Designing a minibinder for a PTS sugar transporter subunit IIA

The target is PTS sugar transporter subunit IIA from Bacillota, or possibly one domain of it: MQILAPVSGTLVPLSEVNDPTFAQEILGKGFAIRPADGTFVSPVEGEVVMVFNTEHAIGLRSADGAEVLIHVGLDTVNLNGEHYHALVKAGDKVKPGTPLLKVDLDAVGKAGYDVITPVLVTNTSEFADIVCNAPGQIEAGQPAARAFR

Our starting binder is: SEELRRLRRRQRRIQRLLRRILFFVWRLSRELVEKADEEEQKIIEDIWELAKEIARAILEAVEEEIRRAERRQ

The two are predicted to dock like this:
């Protein structure tokens, strides 16, 4: 199954994320994007399973059973929802490209937070492999990774 | 060096334990949130965030031990 970029920017490996829970793949395999735009869209077809009360992170379940977590920024739970505006709620069905979240990236950055965005398959152990595309510029909706059973 | 190899083996063991713990907490959190009201969801999210913070602190401490050992090489 394909996992699309949820936002335009620069695709980078998780190892570049300055938080070892992401960089050491403790939360799952995946990729990160340094976002160039504040509109985040669904990387998969499926269902929203969780929107954090602080709206900085959203959990999805794909039609193929991949549990995808989109985590916008590092330590951004501490913003208590400021600058984050979820466009979906738990239970909503989504398709690739469905708008999920709008984020004022400049304001988050000015508040002192890194906006790098990990995108993880939290049930990585249920897949034979998660293969991420080469680093580089990427547009929202373009293929970023593929999960293999 | 033997010290570095021992520290890295311990790091890998810690990583495996933390993966199991965080996977379990995440799965439980998702299942509980499905039936939770807003106040219950905040508690579930706080538990998830605490588990993540503890994991990060442990991983950072292990990384620092390895960096100190590398400087002694």
């Amino acid at each position: 199954m394909q996992i699309l970029a949820p936002v335009s920017g620069t695709l980078v490996p998780l190892s570049e994320v300055n938080d070892p829970t992401f960089a050491q793949e403790i939360l799952g395999k995946g990729f990160a994007i340094r976002p160039a735009d504040g509109t985040f869209v669904s990387p998969v077809e499926g269902e929203v399973v969780m929107v954090f009360n602080t709206e900085h992170a959203i959990g999805l379940r794909s039609a193929d059973g991949a549990e995808v977590l989109i985590h916008v920024g590092l330590d951004t739970v501490n913003l208590n929802g400021e600058h984050y505006h979820a466009l979906v709620k738990a239970g909503d069905k989504v398709k690739p490209g469905t708008p999920l979240l709008k984020v004022d990236l400049d304001a988050v950055g000015k508040a002192g937070y890194d906006v790098i965005t990990p995108v993880l398959v939290t049930n990585t152990s249920e897949f034979a492999d998660i293969v991420c595309n080469a680093p580089g510029q990427i547009e929202a909706g373009q293929p970023a990774a593929r999960a293999f059973r | 060096s033997e010290e570095l190899r021992r520290l890295r083996r311990r790091q890998r063991r810690i990583q495996r334990l933390l993966r199991r713990i965080l996977f379990f907490v995440w799965r439980l959190s998702r299942e509980l949130v499905e039936k939770a009201d807003e106040e219950e969801q905040k508690i579930i999210e706080d538990i998830w965030e605490l588990a993540k913070e503890i994991a990060r602190a442990i991983l950072e401490a292990v990384e620092e031990e390895i960096r100190r050992a590398e400087r002694r090489q």

Every structure and binding effect that follows is inferred by computation, and none is measured.

Variant 1. We begin with alanine in place of the binder's Glu49, and get a weaker predicted hit than the starting design. Glutamate rests against the target's Val77, while alanine makes no lasting contact, presumably because it is too short. Binder Val33 also loses target Met50. We keep the start as our working design.

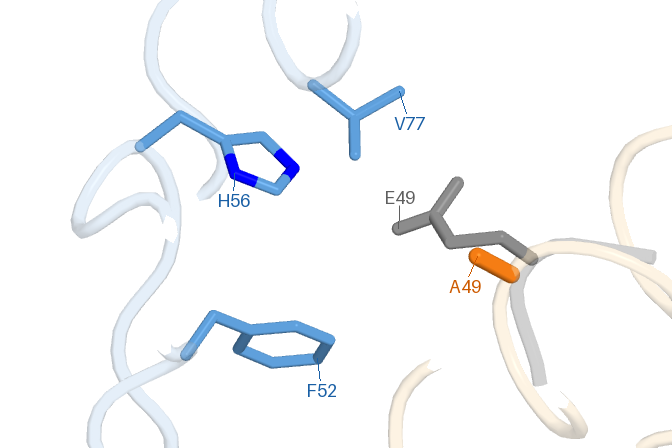
Alanine in place of Glu49 near target Phe52, His56 and Val77, with the old side chain gray, the new one orange and target residues blue. Throughout, dashed lines are the polar contacts of just the one model drawn; the text goes by what most predictions agree on, which may be fewer bonds.

Variant 2. Next comes lysine in place of Glu38, which confers no real change in predicted binding. Either side chain only grazes the target's Asn53, which may be why reversing the charge matters so little. We keep the glutamate.

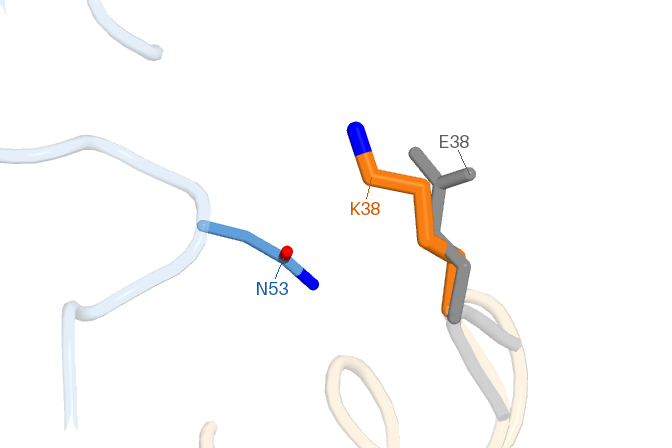
Lysine in place of Glu38, with target Asn53.

Variant 3. Methionine in place of Gln15, on the first helix, is a large setback for predicted binding. Glutamine hydrogen-bonds to the target's Gln24 and leans on Ile26. Methionine touches both but cannot supply that bond, and binder Arg19 also loses its hydrogen bonds to the target backbone at Gln24 and Glu25. This loop seems to want a polar partner.

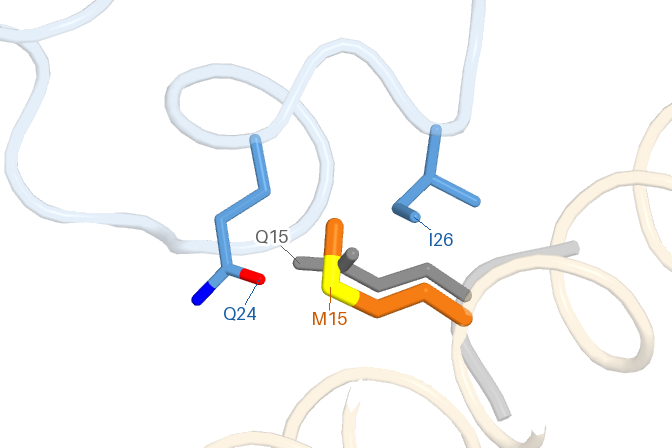
Methionine in place of Gln15, with target Gln24 and Ile26.

Variant 4. With serine in place of Gln11, predicted affinity sinks below the working design's. Glutamine only brushes the target's Gln24, and serine has no steady contact. So small a difference does not really explain the drop.

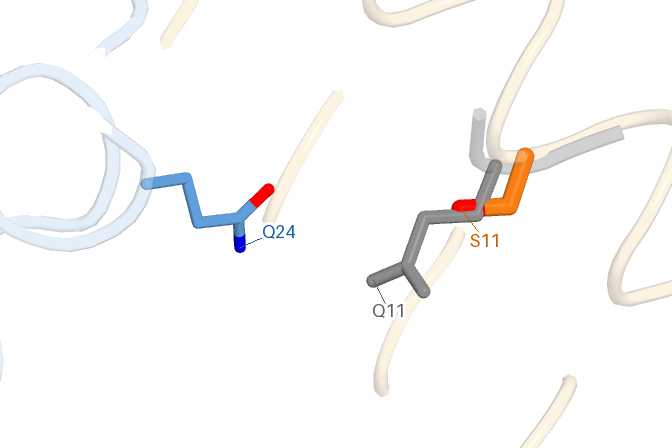
Serine in place of Gln11, with target Gln24.

Variant 5. Now take serine in place of Gln15 and valine in place of Glu49, together a weaker predicted hit. Serine keeps the hydrogen bond to target Gln24 but misses Ile26, and valine still meets target Val77. Binder Arg19 again loses its backbone bonds, although a few contacts appear along the second helix. We cannot divide the blame between the mutations.

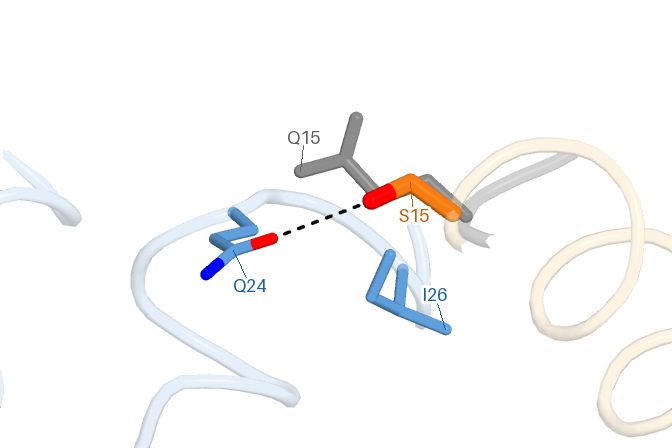
Serine in place of Gln15, with target Gln24 and Ile26.

Variant 6. Lysine in place of Phe23, with serine in place of Arg56, leaves predicted binding about where it was. Position 23 trades packing on target Thr122 and Asn123 for a hydrogen bond to Ser125, and position 56 gives up salt bridges to target Asp19 and Asp75. Binder Lys52 gains a bond to target Thr21, perhaps compensating. Notice that Arg19 loses its backbone bonds here too, so that loss need not mean a worse design. We adopt neither mutation.

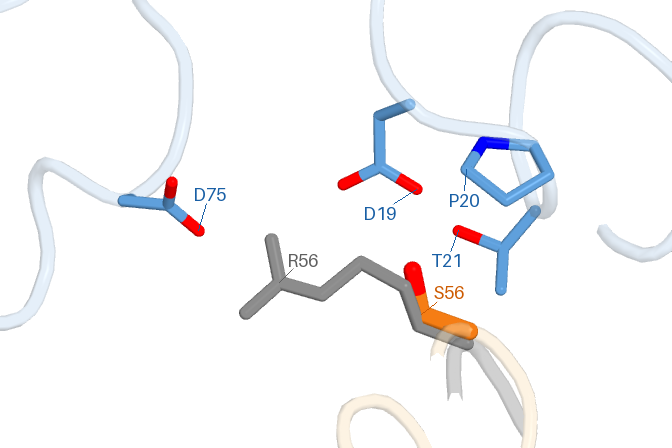
Serine in place of Arg56, with target Asp19, Pro20, Thr21 and Asp75.

Variant 7. Arginine in place of Gln41, on the second helix, is a setback for modelled binding. Glutamine hydrogen-bonds to the backbone of target Val51 and lies against Asn53, whereas arginine merely skims Val51. Its bulky tip may be unable to line up with that backbone.

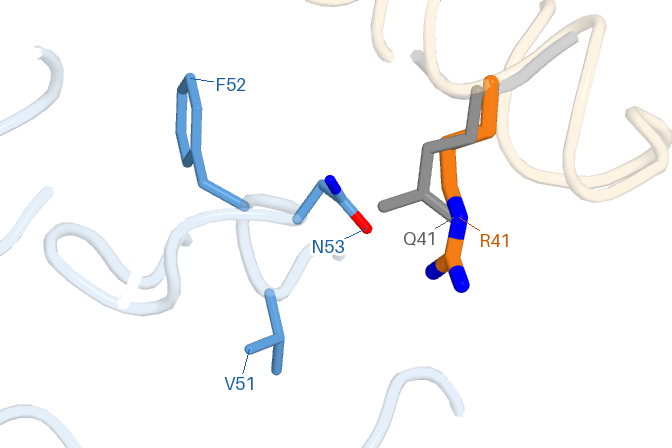
Arginine in place of Gln41, with target Val51, Phe52 and Asn53.

Variant 8. With tyrosine in place of Lys52, predicted affinity rises above the working design's. Lysine touches the target's Leu27 and hydrogen-bonds to His71. Tyrosine gives up His71, keeps Leu27, adds packing against Thr21 and Phe22, and hydrogen-bonds to Asp19. The ring probably suits this largely nonpolar patch, while the hydroxyl serves the acid beside it. We carry Tyr52 forward in the working design.

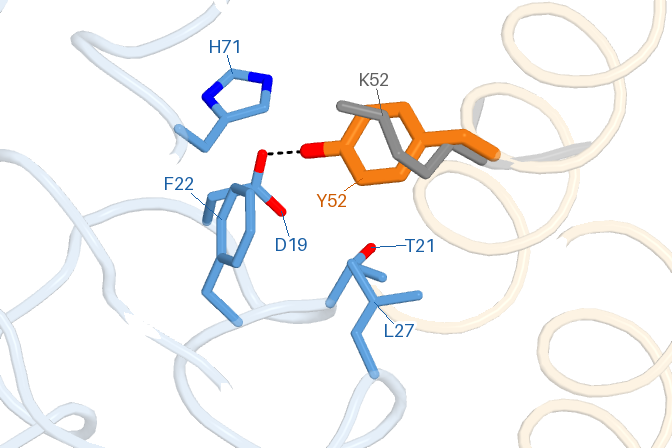
Tyrosine in place of Lys52, with target Asp19, Thr21, Phe22, Leu27 and His71.

Variant 9. Tyrosine in place of Arg19, with asparagine in place of Phe23, makes a far weaker predicted hit than the working design. Tyrosine keeps contact with target Ile26 but hydrogen-bonds to Ser125 instead of the Gln24 and Glu25 backbone. Asparagine hardly reaches target Thr122 and Asn123, where phenylalanine sits snugly. Either change could be responsible, or both.

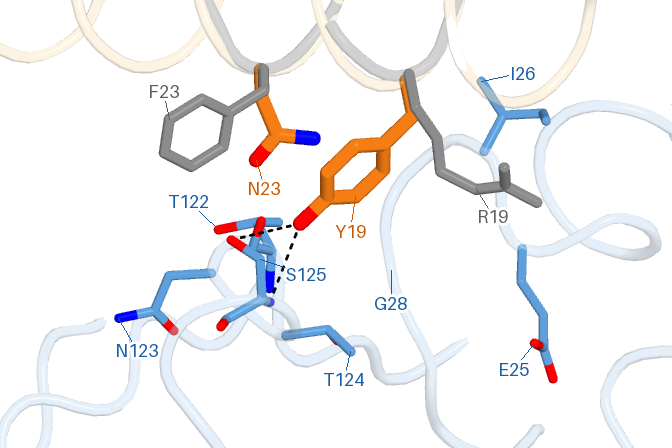
Tyrosine in place of Arg19 and asparagine in place of Phe23, with target Glu25, Ile26, Thr122, Asn123 and Ser125.

Variant 10. Judged against the working design, methionine in place of Leu59 confers sharply diminished predicted binding. Leucine nestles among the target's Pro20, Thr21 and Ile26. Methionine loses Thr21, and binder Arg19 loses its bond to the Gln24 backbone. Both side chains are hydrophobic, so leucine's branched shape is probably what counts.

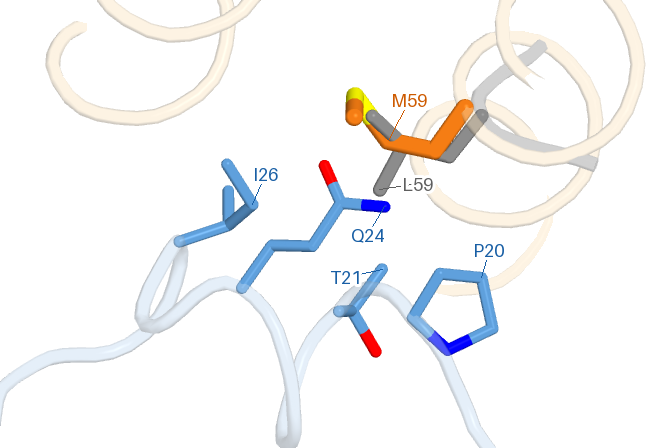
Methionine in place of Leu59, with target Pro20, Thr21, Gln24 and Ile26.

Variant 11. Lysine in place of Leu22 is a major setback for computed binding. In the working design, leucine lies against the target's Leu27, and lysine reaches both Leu27 and Ile26. Why doesn't the extra contact help? Most likely, putting a charge among these greasy side chains costs more than the packing returns.

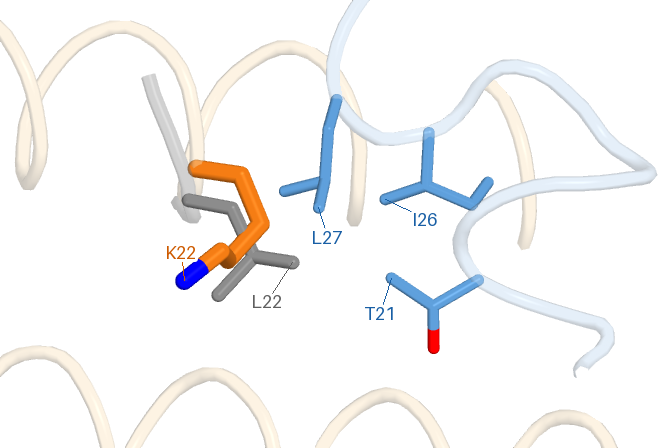
Lysine in place of Leu22, with target Thr21, Ile26 and Leu27.

Variant 12. With glycine in place of Leu22 and isoleucine in place of Trp26, predicted affinity sinks far below the working design's. Glycine loses the target's Leu27. Tryptophan spans target Met50, Phe52, Leu69 and Thr122 and hydrogen-bonds to the threonine, while isoleucine touches only Leu27 and Thr122. The pair probably hollows out the hydrophobic center, and glycine may also loosen the helix.

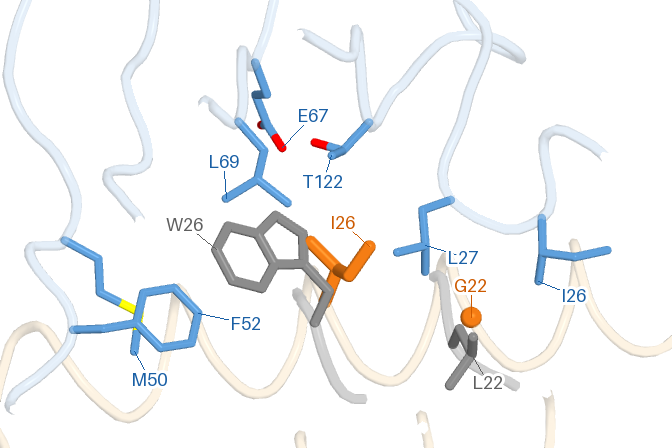
Glycine in place of Leu22 and isoleucine in place of Trp26, with target Ile26, Leu27, Met50, Phe52, Leu69 and Thr122.

Variant 13. Proline in place of Glu49, with lysine in place of Glu63, gives a much weaker predicted hit. The glutamates contact target Val77 and hydrogen-bond to target Gln24, respectively, but the variant cannot be placed reliably enough for us to read new contacts. Proline in the middle of a helix is a natural suspect, though we have not isolated it.

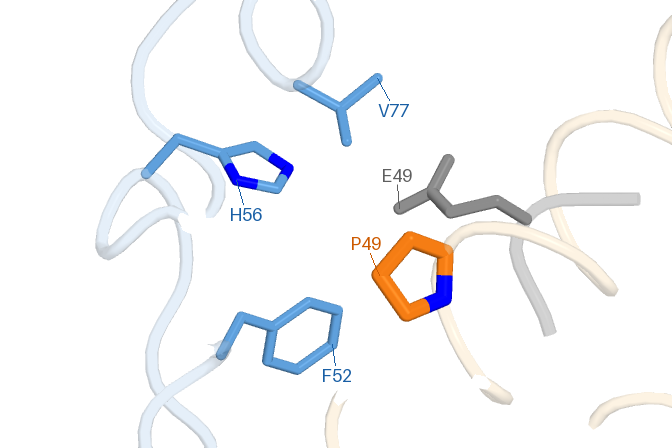
Proline in place of Glu49, with target Phe52, His56 and Val77.

Variant 14. Valine in place of Arg30, with isoleucine in place of Glu60, confers improved predicted binding. Arginine forms a salt bridge with target Glu67 but also sits near the positive Arg61. Valine sheds both interactions and keeps the packing on target Val49. Isoleucine, like the glutamate, rests on target Pro20, and is a more natural partner for that nonpolar ring. Less repulsion, better hydrophobic matching or both could explain the gain, and both mutations join the working design.

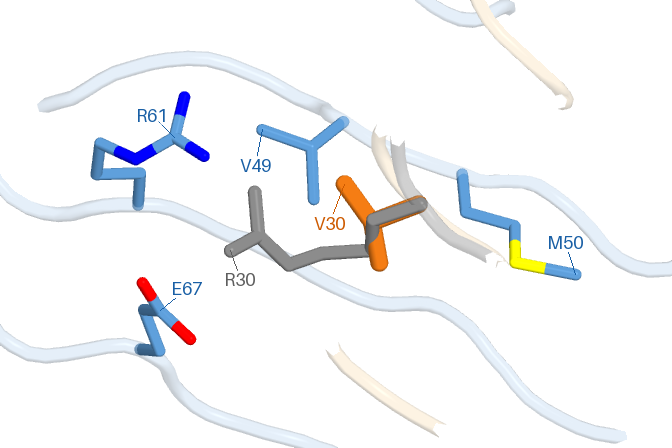
Valine in place of Arg30, with target Val49, Met50, Arg61 and Glu67.

Variant 15. Threonine in place of Val33 is a neutral change for predicted binding. Valine sits against the target's Met50, and the similarly sized but more polar threonine only just touches it. That contact apparently carries little weight, and we keep the valine.

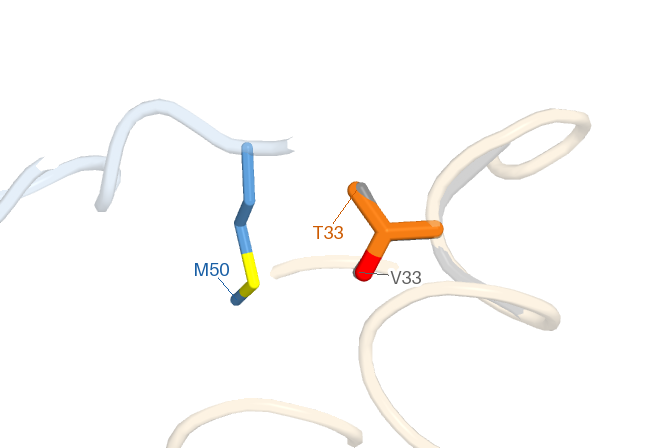
Threonine in place of Val33, with target Met50.

Variant 16. With methionine in place of Gln41 and glutamine in place of Glu63, expected affinity falls below the working design's. Each position loses a hydrogen bond, the first to the target's Val51 backbone and the second to its Gln24. Binder Leu22 also slips off target Ile26. We cannot say which loss matters most.

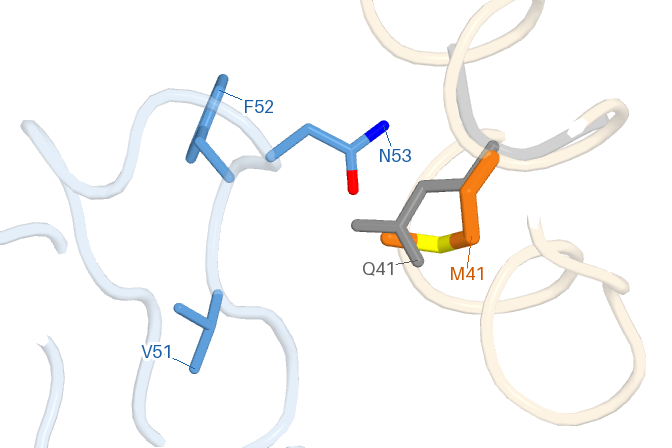
Methionine in place of Gln41, with target Val51, Phe52 and Asn53.

Variant 17. The binder with lysine in place of Gln41 is predicted to be a comparable hit to the working design. Lysine preserves the bond to the target's Val51 backbone and hydrogen-bonds to Asn53, which glutamine only touches. Arginine and methionine both miss that backbone bond, so making it seems to matter more than charge. Glutamine stays.

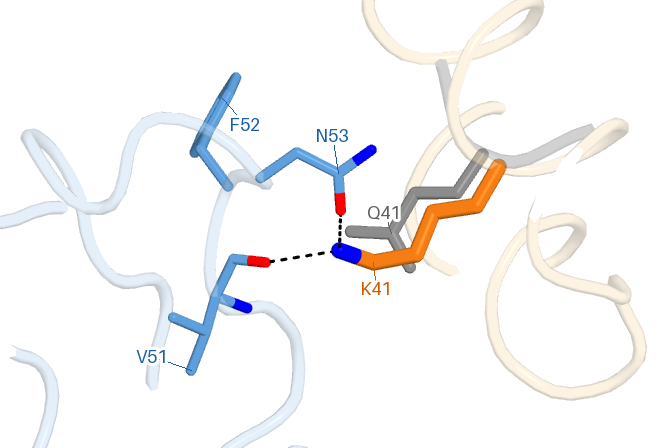
Lysine in place of Gln41, with target Val51, Phe52 and Asn53.

Our best design is therefore variant 14, carrying Val30, Tyr52 and Ile60. It is predicted to bind better than the start, with a confidently modelled interface in which binder Arg27 now forms salt bridges with target Glu67 and Glu126. Its sequence is: SEELRRLRRRQRRIQRLLRRILFFVWRLSVELVEKADEEEQKIIEDIWELAYEIARAILIAVEEEIRRAERRQ

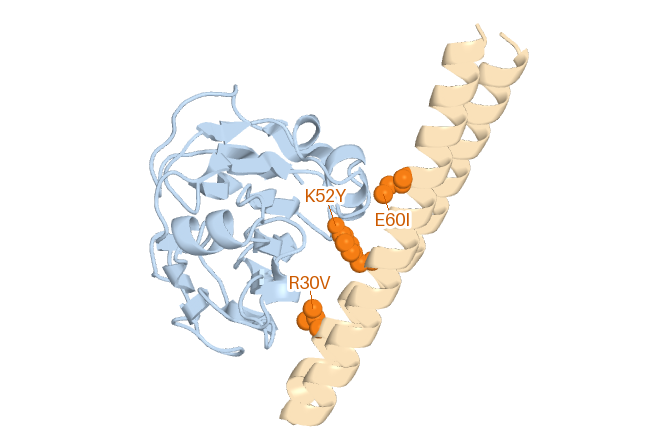
The final complex, with the target pale blue, the binder pale orange and side chains that differ from the start as orange spheres.

So what does this target want? The predictions favor a hydrophobic center, with the binder's Leu22 and Leu59 against target Pro20, Thr21, Ile26 and Leu27, and its Trp26 and Trp48 flanking target Phe52, though Trp48 itself goes untested. They favor an aromatic ring with a hydroxyl at binder position 52, and nonpolar residues at 30 and 60, at least as a pair.

Around that center, they favor polar side chains that reach their partners: glutamine at binder position 15 for target Gln24, and glutamine or lysine at 41 for the Val51 backbone. Gln11 and Glu49 are worth keeping, as are Arg19 and Glu63 on less direct evidence, while positions 33 and 38 look more forgiving.

They argue against a charge at binder position 22, methionine at 15 or 59, arginine at 41, shrinking 22 and 26 together and, more tentatively, proline within the second helix.